Client: The target is an M20/M25/M40 family metallo-hydrolase from Bradyrhizobium.

Target sequence: MSSNPFDAAAILDGIRRWVEIESPTERPDQVNKLADLVASGYRELPATVERVAGRDGCGDHLAVRSSWGQEAPGILVLSHLDTVHPMGFIERLPFKIDGDVAFGPGIYDMKGGAYLAYHAFRQICADSARPPLGITQLYVSDEEIGSPTSRALIEAEGRKAKYVLVTEPAR

Starting nanobody sequence: QVQLVESGGGLVRTGGSLRLSCAASGSISSDWIWKWYRQAPGLQREWIATILAGFPPDYASSVEGRFTGSRENEETVYLYLNNLEPEDTAVYYCEVYDESTRRRYWGQGTQVTVSS

Modelled complex:
């Protein structure tokens, strides 16, 4: 285990893997391929992954729940997996680090922040002590078109939460 | 700041063809992402095509091979509808997305009606 929870190279490599699976909202098969990778990252962690099947041309949604703290209101972390760019856009804008800036399709909105939410959960799980609040991490697949198939899930989880964190950048 | 106007809709027989256009007014850039959608009464809006400068257009499987998108210049995109069927009857909308500001602009739509 790394002694530095903020190892930039390791974090950037994780972000690269998510960015390199293109996930346009209109391609549920591609969004689900990314959802598979995200879900696999929780396999060895004290968490459960609920997969909500997509509909209406949208991909699946993931609700990841810490094994602790789920009997009381806790922290909800909201992220999305879908992006606005067409398939093949990564050939024009490949993942690349130039000075202090990382580039790639959907890195800013919002695979960077989505990966950081996952990374933070991993770091919390590596700690010997559990935080008092449970953590639920949502990864929805239809945010770029207004969350028509995930809205009910987001609202249900929000009603149960004590705090809601959004990792998407402000406009 | 940006206004989109779709045109070219109308009534056409099964097997017919139409060309839809979407014209922008205002300041736009070549790197903006254009999309076509359609919505039939009582149904969800359906993505049809994505058009981006320097890329082949991307199409929904329901229209691939029959519809062709193109970009004529920075302010205008087309959607060529060929071999139209009654199930293609819908209001067709264009959208443009400016990634730098994360703003979306929608047109008011143009009606396409396909009769048997």
């Amino acid at each position: 285990m790394s002694s530095n929870p903020f190892d930039a190279a390791a974090i950037l490599d994780g972000i690269r893997r998510w960015v390199e699976i293109e996930s346009p909202t209109e391609r549920p098969d591609q969004v689900n391929k990314l959802a598979d990778l995200v879900a696999s990252g929780y396999r060895e962690l004290p968490a459960t992954v609920e997969r909500v099947a997509g509909r209406d041309g949208c991909g699946d949604h993931l609700a990841v729940r810490s094994s602790w703290g789920q009997e009381a209101p806790g922290i909800l972390v909201l992220s999305h997996l879908d992006t606005v760019h067409p398939m093949g856009f990564i050939e024009r804008l490949p993942f690349k680090i130039d000075g202090d800036v990382a580039f790639g399709p959907g890195i800013y909105d919002m695979k960077g922040g989505a990966y950081l939410a996952y990374h933070a959960f991993r770091q919390i799980c590596a700690d010997s002590a559990r935080p008092p609040l449970g953590i639920t991490q949502l990864y929805v697949s239809d945010e770029e078109i207004g969350s028509p198939t995930s809205r009910a899930l987001i609202e249900a989880e929000g009603r149960k939460a004590k705090y809601v964190l959004v990792t998407e950048p402000a406009r | 700041q940006v206004q989109l106007v779709e045109s070219g809709g109308g009534l056409v027989r099964t097997g017919g063809s139409l060309r839809l256009s979407c014209a922008a007014s205002g300041s736009i850039s070549s790197d903006w992402i254009w999309k076509w959608y359609r919505q039939a009464p009582g149904l969800q809006r359906e993505w049809i095509a994505t058009i981006l400068a320097g890329f082949p257009p991307d199409y929904a499987s329901s229209v691939e091979g029959r519809f062709t998108g193109s970009r004529e210049n920075e302010e205008t995109v087309y959607l060529y509808l060929n071999n139209l069927e009654p199930e293609d009857t819908a209001v067709y909308y264009c959208e443009v997305y400016d990634e730098s500001t994360r703003r979306r602009y929608w047109g008011q739509g143009t009606q396409v009606t396909v009769s048997s």

Consultant: Every structure and binding outcome discussed here is computed, not measured.

Client: Numbering each chain sequentially, what does the swap D58->Y in the binder's CDR2 do?

Consultant: Predicted binding is reduced. D58 forms a salt bridge with target R27, whereas tyrosine lies against target E26 and hydrogen-bonds to the M87 backbone. The binder shifts, and its R102 loses bonds to target D109 and P169, suggesting that the ring is hard to accommodate. The starting design remains our reference.

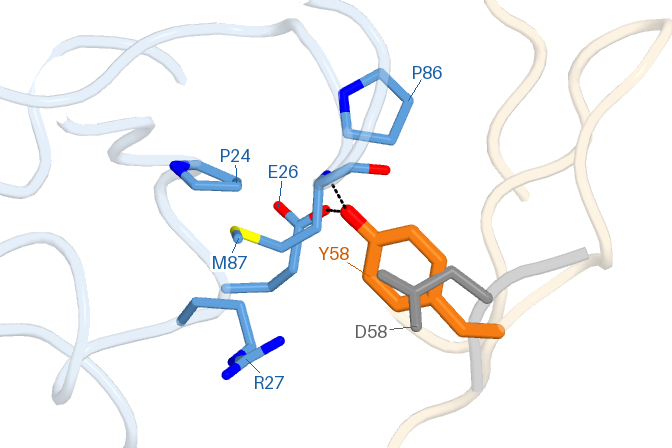
D58->Y near target E26, R27 and M87, with the old side chain gray, the new one orange and target residues blue. Each close-up shows one of several predicted models, with close polar atoms joined by dashes; the description keeps to bonds found in a majority of the models.

Client: What about T101->V in CDR3?

Consultant: Predicted binding is unchanged, so the swap is not kept. Either side chain only grazes target R171, and the threonine hydroxyl seems to add little.

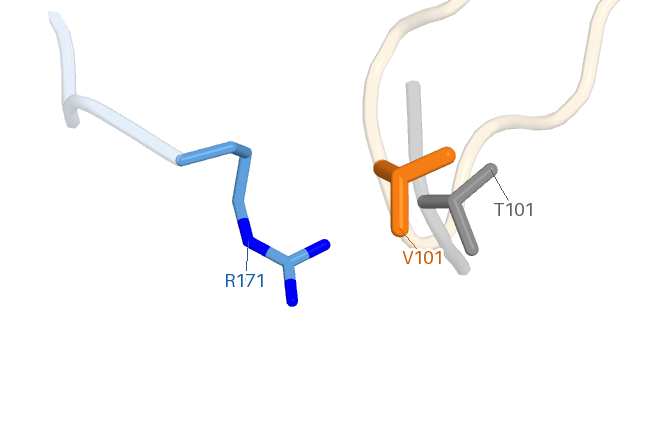
T101->V beside target R171.

Client: And A53->L in CDR2, with Y97->F, T101->A and R102->G in CDR3?

Consultant: This design is disfavored by the calculation. Binder position 53 loses its backbone hydrogen bond to target R92. Glycine at 102 gives up a salt bridge to target D109, a hydrogen bond to the P169 backbone and most contact with R171. F97 still meets target V84, and A101 stays marginal. The combination cannot show which swap is responsible.

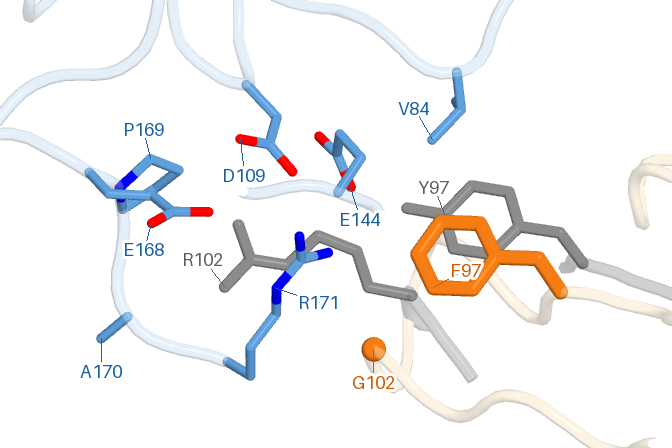
R102->G and Y97->F with target V84, D109, P169 and R171.

Client: How does R102->G fare alone?

Consultant: It comes out behind in the prediction. Arginine reaches target D109, P169 and R171, while glycine makes no lasting contact. Losing that long, positive side chain is costly by itself and could explain the previous result.

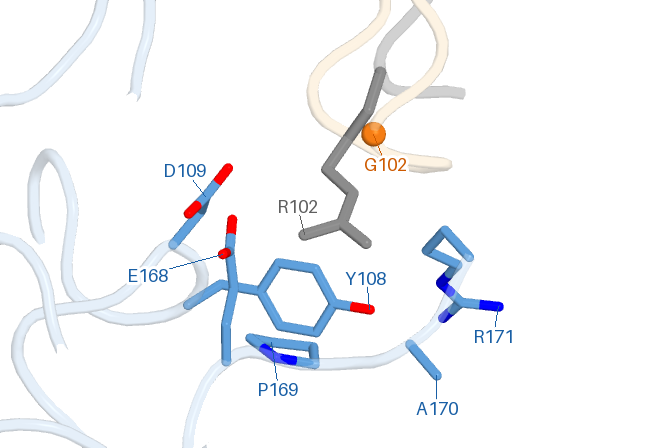
R102->G with target D109, P169 and R171.

Client: What happens with Y97->M?

Consultant: The modelled interaction stays about as strong, and the reference stands. Methionine covers target V84 as tyrosine does, so a ring appears optional. Elsewhere, contacts are traded: binder R102 gains packing against target V84 and D109, for example, while binder R104 loses its salt bridge to target E144.

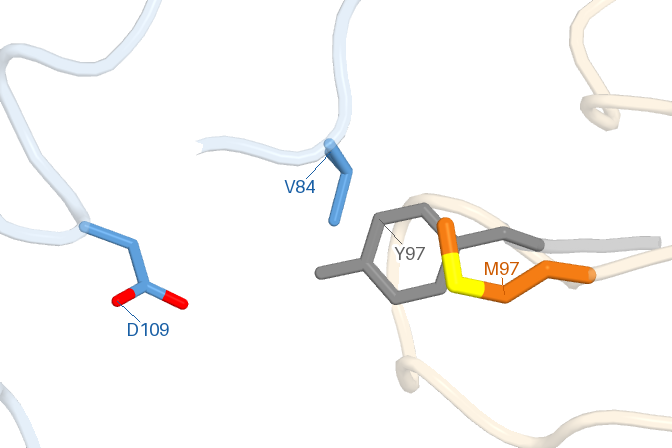
Y97->M near target V84 and D109.

Client: And D58->N?

Consultant: Predicted binding is improved, and this becomes the reference. The salt bridge to target R27 gives way to contact with P86 and a hydrogen bond to the M87 backbone. Binder T50 also gains a hydrogen bond to target E26. Unlike aspartate, asparagine can donate a hydrogen bond. Tyrosine reaches the same backbone, so asparagine's compactness probably matters too.

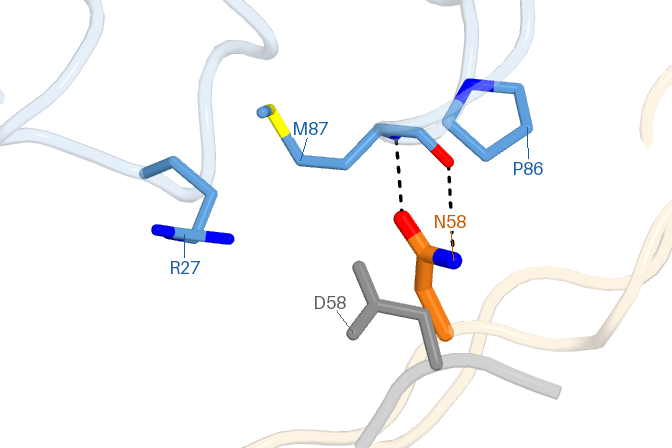
D58->N with target R27, P86 and M87.

Client: What about T50->I and F55->N in CDR2, together with Y97->V and R102->H?

Consultant: The design is predicted to bind far worse. It has no reliable placement on the target, so its contacts cannot be read. In the reference, T50 bonds to target E26, F55 rests on F89 and R92, Y97 covers V84, and R102 pairs with D109 and E168. Disturbing them all may be too much, but no single swap can be blamed.

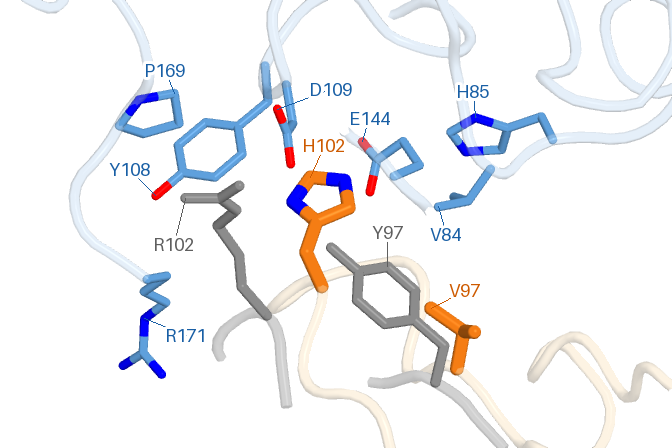
R102->H and Y97->V with target V84, D109 and R171.

Client: What does K35->H do in CDR1?

Consultant: The modelled interaction gets much weaker. K35 forms a salt bridge with target E26, and with histidine the binder's position becomes uncertain. Being shorter and mostly uncharged, histidine probably cannot maintain that pairing.

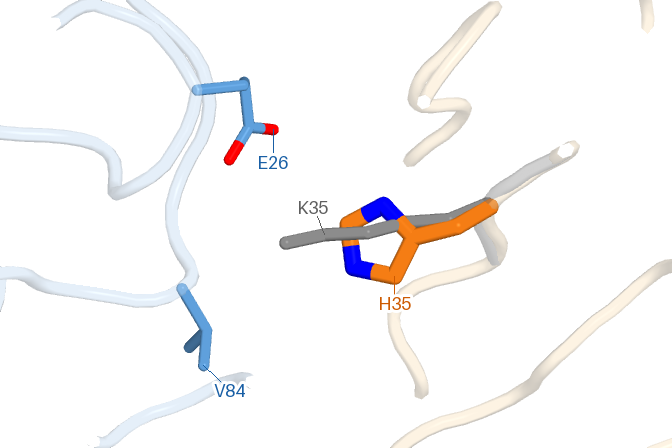
K35->H laid onto the reference pose, near target E26 and V84.

Client: Suppose I33->E in CDR1 is combined with F55->M, Y97->F and R102->I?

Consultant: That is strongly disfavored by the calculation, with no dependable binding geometry. Glutamate puts a charge where binder I33 sits against target V84 and H85, and isoleucine at 102 cannot form arginine's salt bridges. Both are plausible costs, though neither is isolated here.

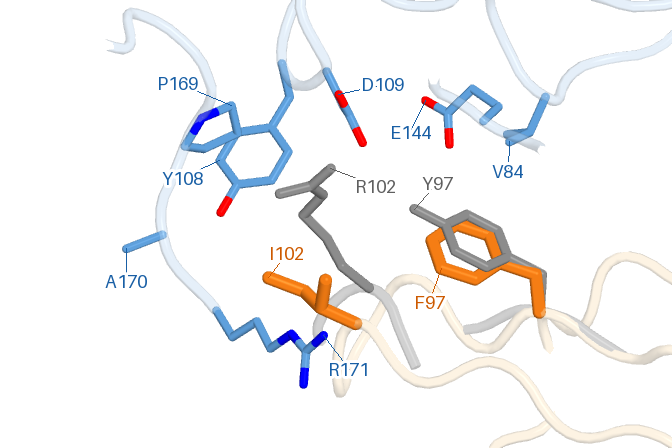
R102->I and Y97->F laid onto the reference pose, near target V84, D109 and R171.

Client: How about F55->I?

Consultant: It is predicted to bind far better and joins N58 in the new reference. Isoleucine keeps the contacts with target F89 and R92, both in a helix, and adds neighboring G88. Binder D31 gains a salt bridge to R92, although binder Q44 leaves target D56 and T50 loses its bond to target E26. The smaller, branched side chain may let the binder settle more comfortably against the helix.

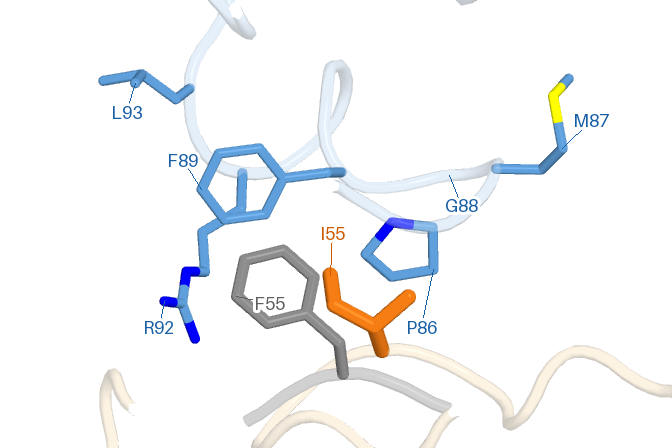
F55->I with target G88, F89 and R92.

Client: And S100->R in CDR3?

Consultant: It comes out level in the prediction, so serine stays. S100 has a backbone hydrogen bond to target R171, while the new arginine finds no stable partner. That bond appears dispensable.

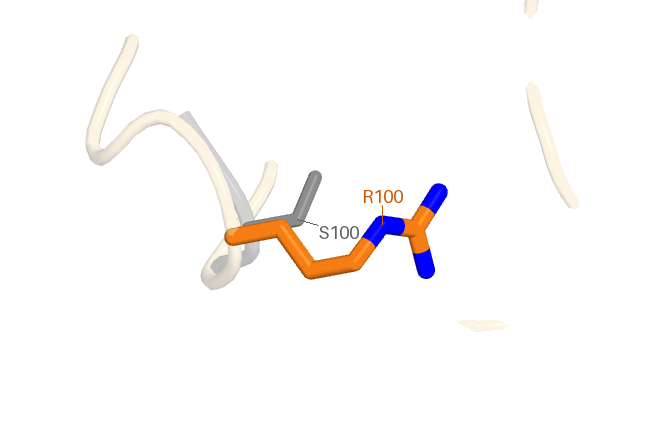
S100->R, with no target residue close enough to draw.

Client: What comes of N58->M?

Consultant: Predicted binding is sharply reduced. N58 fits against target P86 and M87 and bonds to the M87 backbone, whereas the methionine design has no trustworthy placement. Taken with aspartate and tyrosine, this suggests that the site prefers something small, polar and neutral.

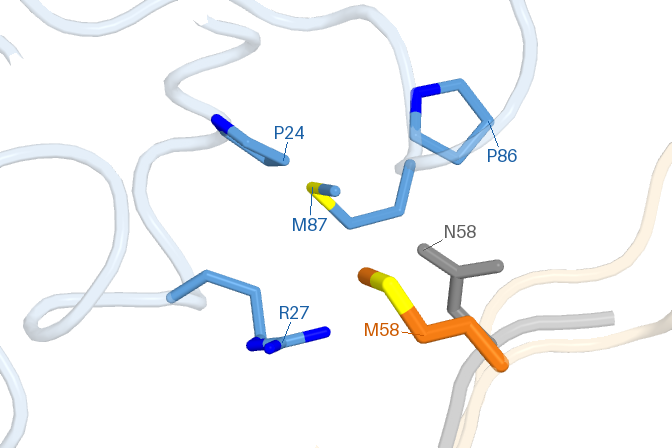
N58->M near target R27, P86 and M87.

Client: What about W32->Y in CDR1, L52->V in CDR2, and Y97->F and E99->L in CDR3?

Consultant: This design comes out ahead in the prediction, and all four swaps enter the reference. Leucine at 99 gives up glutamate's hydrogen bond to target H85 but lies against both H85 and F89. V52 retains contact with target P86 and F89, F97 retains V84, and neither residue at 32 steadily engages the target. Binder I55 exchanges target R92 for P86, while R102 gains packing against target Y108 and D109 and loses its E168 salt bridge. Extra nonpolar contact around F89 may help, but the credit belongs to the set.

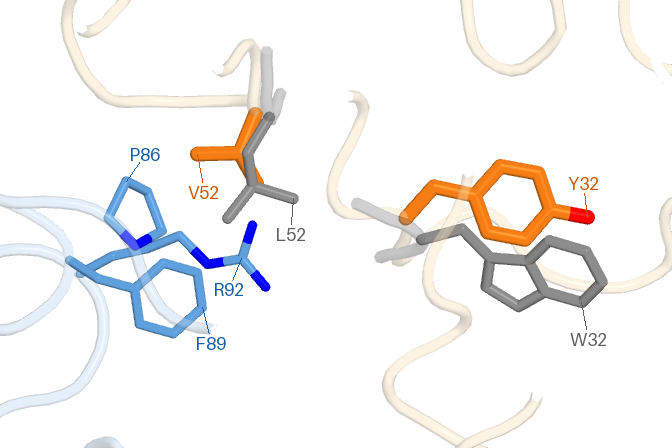
L52->V and W32->Y with target P86, F89 and R92.

Client: How does T50->Y fare?

Consultant: It falls far behind in the prediction. Threonine touches target P86; tyrosine keeps that contact, reaches P24 and E26, and hydrogen-bonds to E26. Binder N58 loses its packing against target M87. These contacts do not readily explain so large a drop, though crowding by the ring is possible.

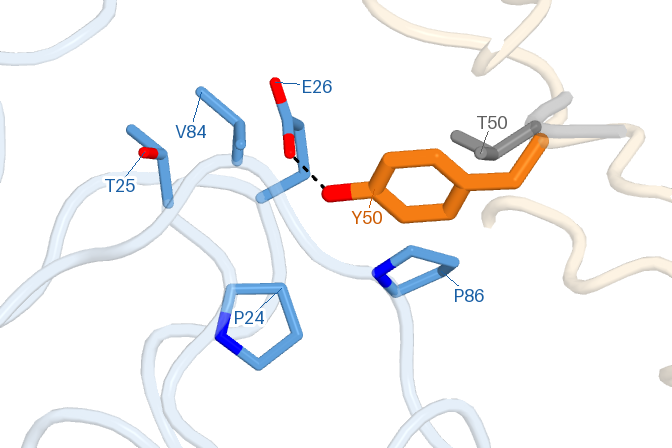
T50->Y with target P24, E26 and P86.

Client: And L99->F?

Consultant: The modelled interaction gets weaker, so leucine stays. Both side chains meet target H85 and F89, which leaves the difference unexplained. The rigid ring may simply fit less well.

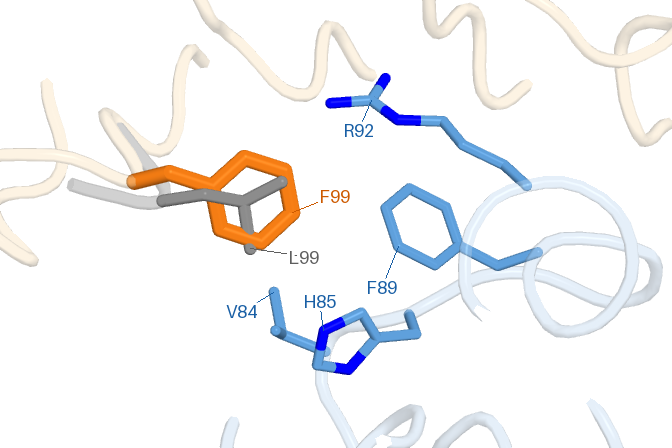
L99->F beside target H85 and F89.

Client: What does T101->V do in the current reference?

Consultant: The calculation has no clear preference, and threonine stays. Its faint contact with target R171 disappears with valine, at no apparent cost.

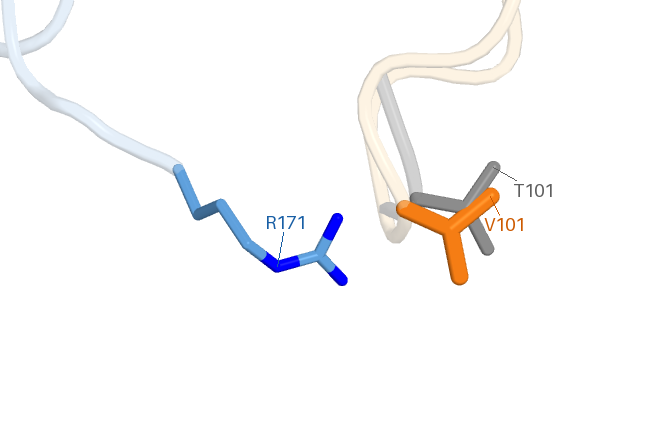
T101->V near target R171.

Client: And T101->A?

Consultant: Predicted binding is again unchanged, and the swap is not kept. Alanine also loses the glancing contact with target R171, consistent with a position on the fringe of the interface.

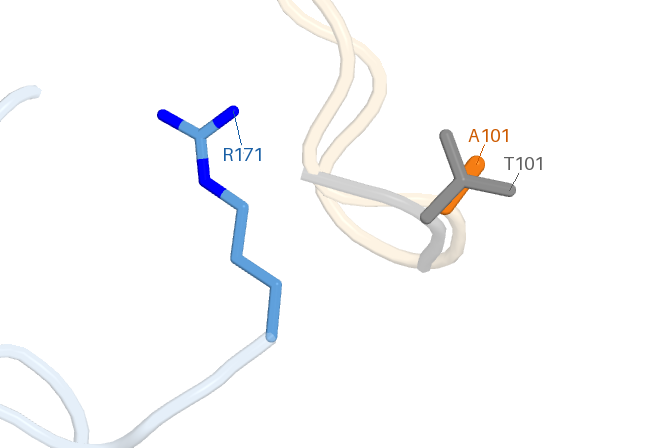
T101->A near target R171.

Client: Which design is best overall?

Consultant: The one carrying W32->Y, L52->V, F55->I, D58->N, Y97->F and E99->L. It is predicted to bind far better than the start, and its interface is modelled with confidence.

Final sequence: QVQLVESGGGLVRTGGSLRLSCAASGSISSDYIWKWYRQAPGLQREWIATIVAGIPPNYASSVEGRFTGSRENEETVYLYLNNLEPEDTAVYYCEVFDLSTRRRYWGQGTQVTVSS

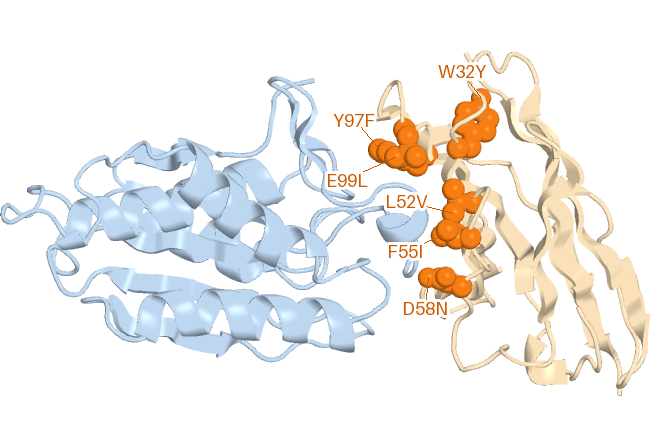
The whole final complex, with the target pale blue, the binder pale orange and side chains that differ from the start as orange spheres.

Client: So what does this target want from a binder?

Consultant: The predictions favor nonpolar cover over the target stretch from V84 to F89, supplied by binder I33, V52, I55, F97 and L99. Isoleucine at 55 and leucine at 99 both come out ahead of phenylalanine, while 97 tolerates methionine as well as a ring. Beside target P86 and M87, they favor compact polar residues: threonine at 50 and asparagine at 58.

Around that patch, they favor complementary charges, especially binder K35 for target E26 and R102 for target D109. Binder D31 and R104 also pair with target R92 and E144, respectively, though neither is tested by a swap. Binder positions 100 and 101 appear tolerant.

The predictions argue against removing the long, positive side chains at 35 and 102, or adding bulk at 50, 58 or 99, even when the larger residue touches more of the target.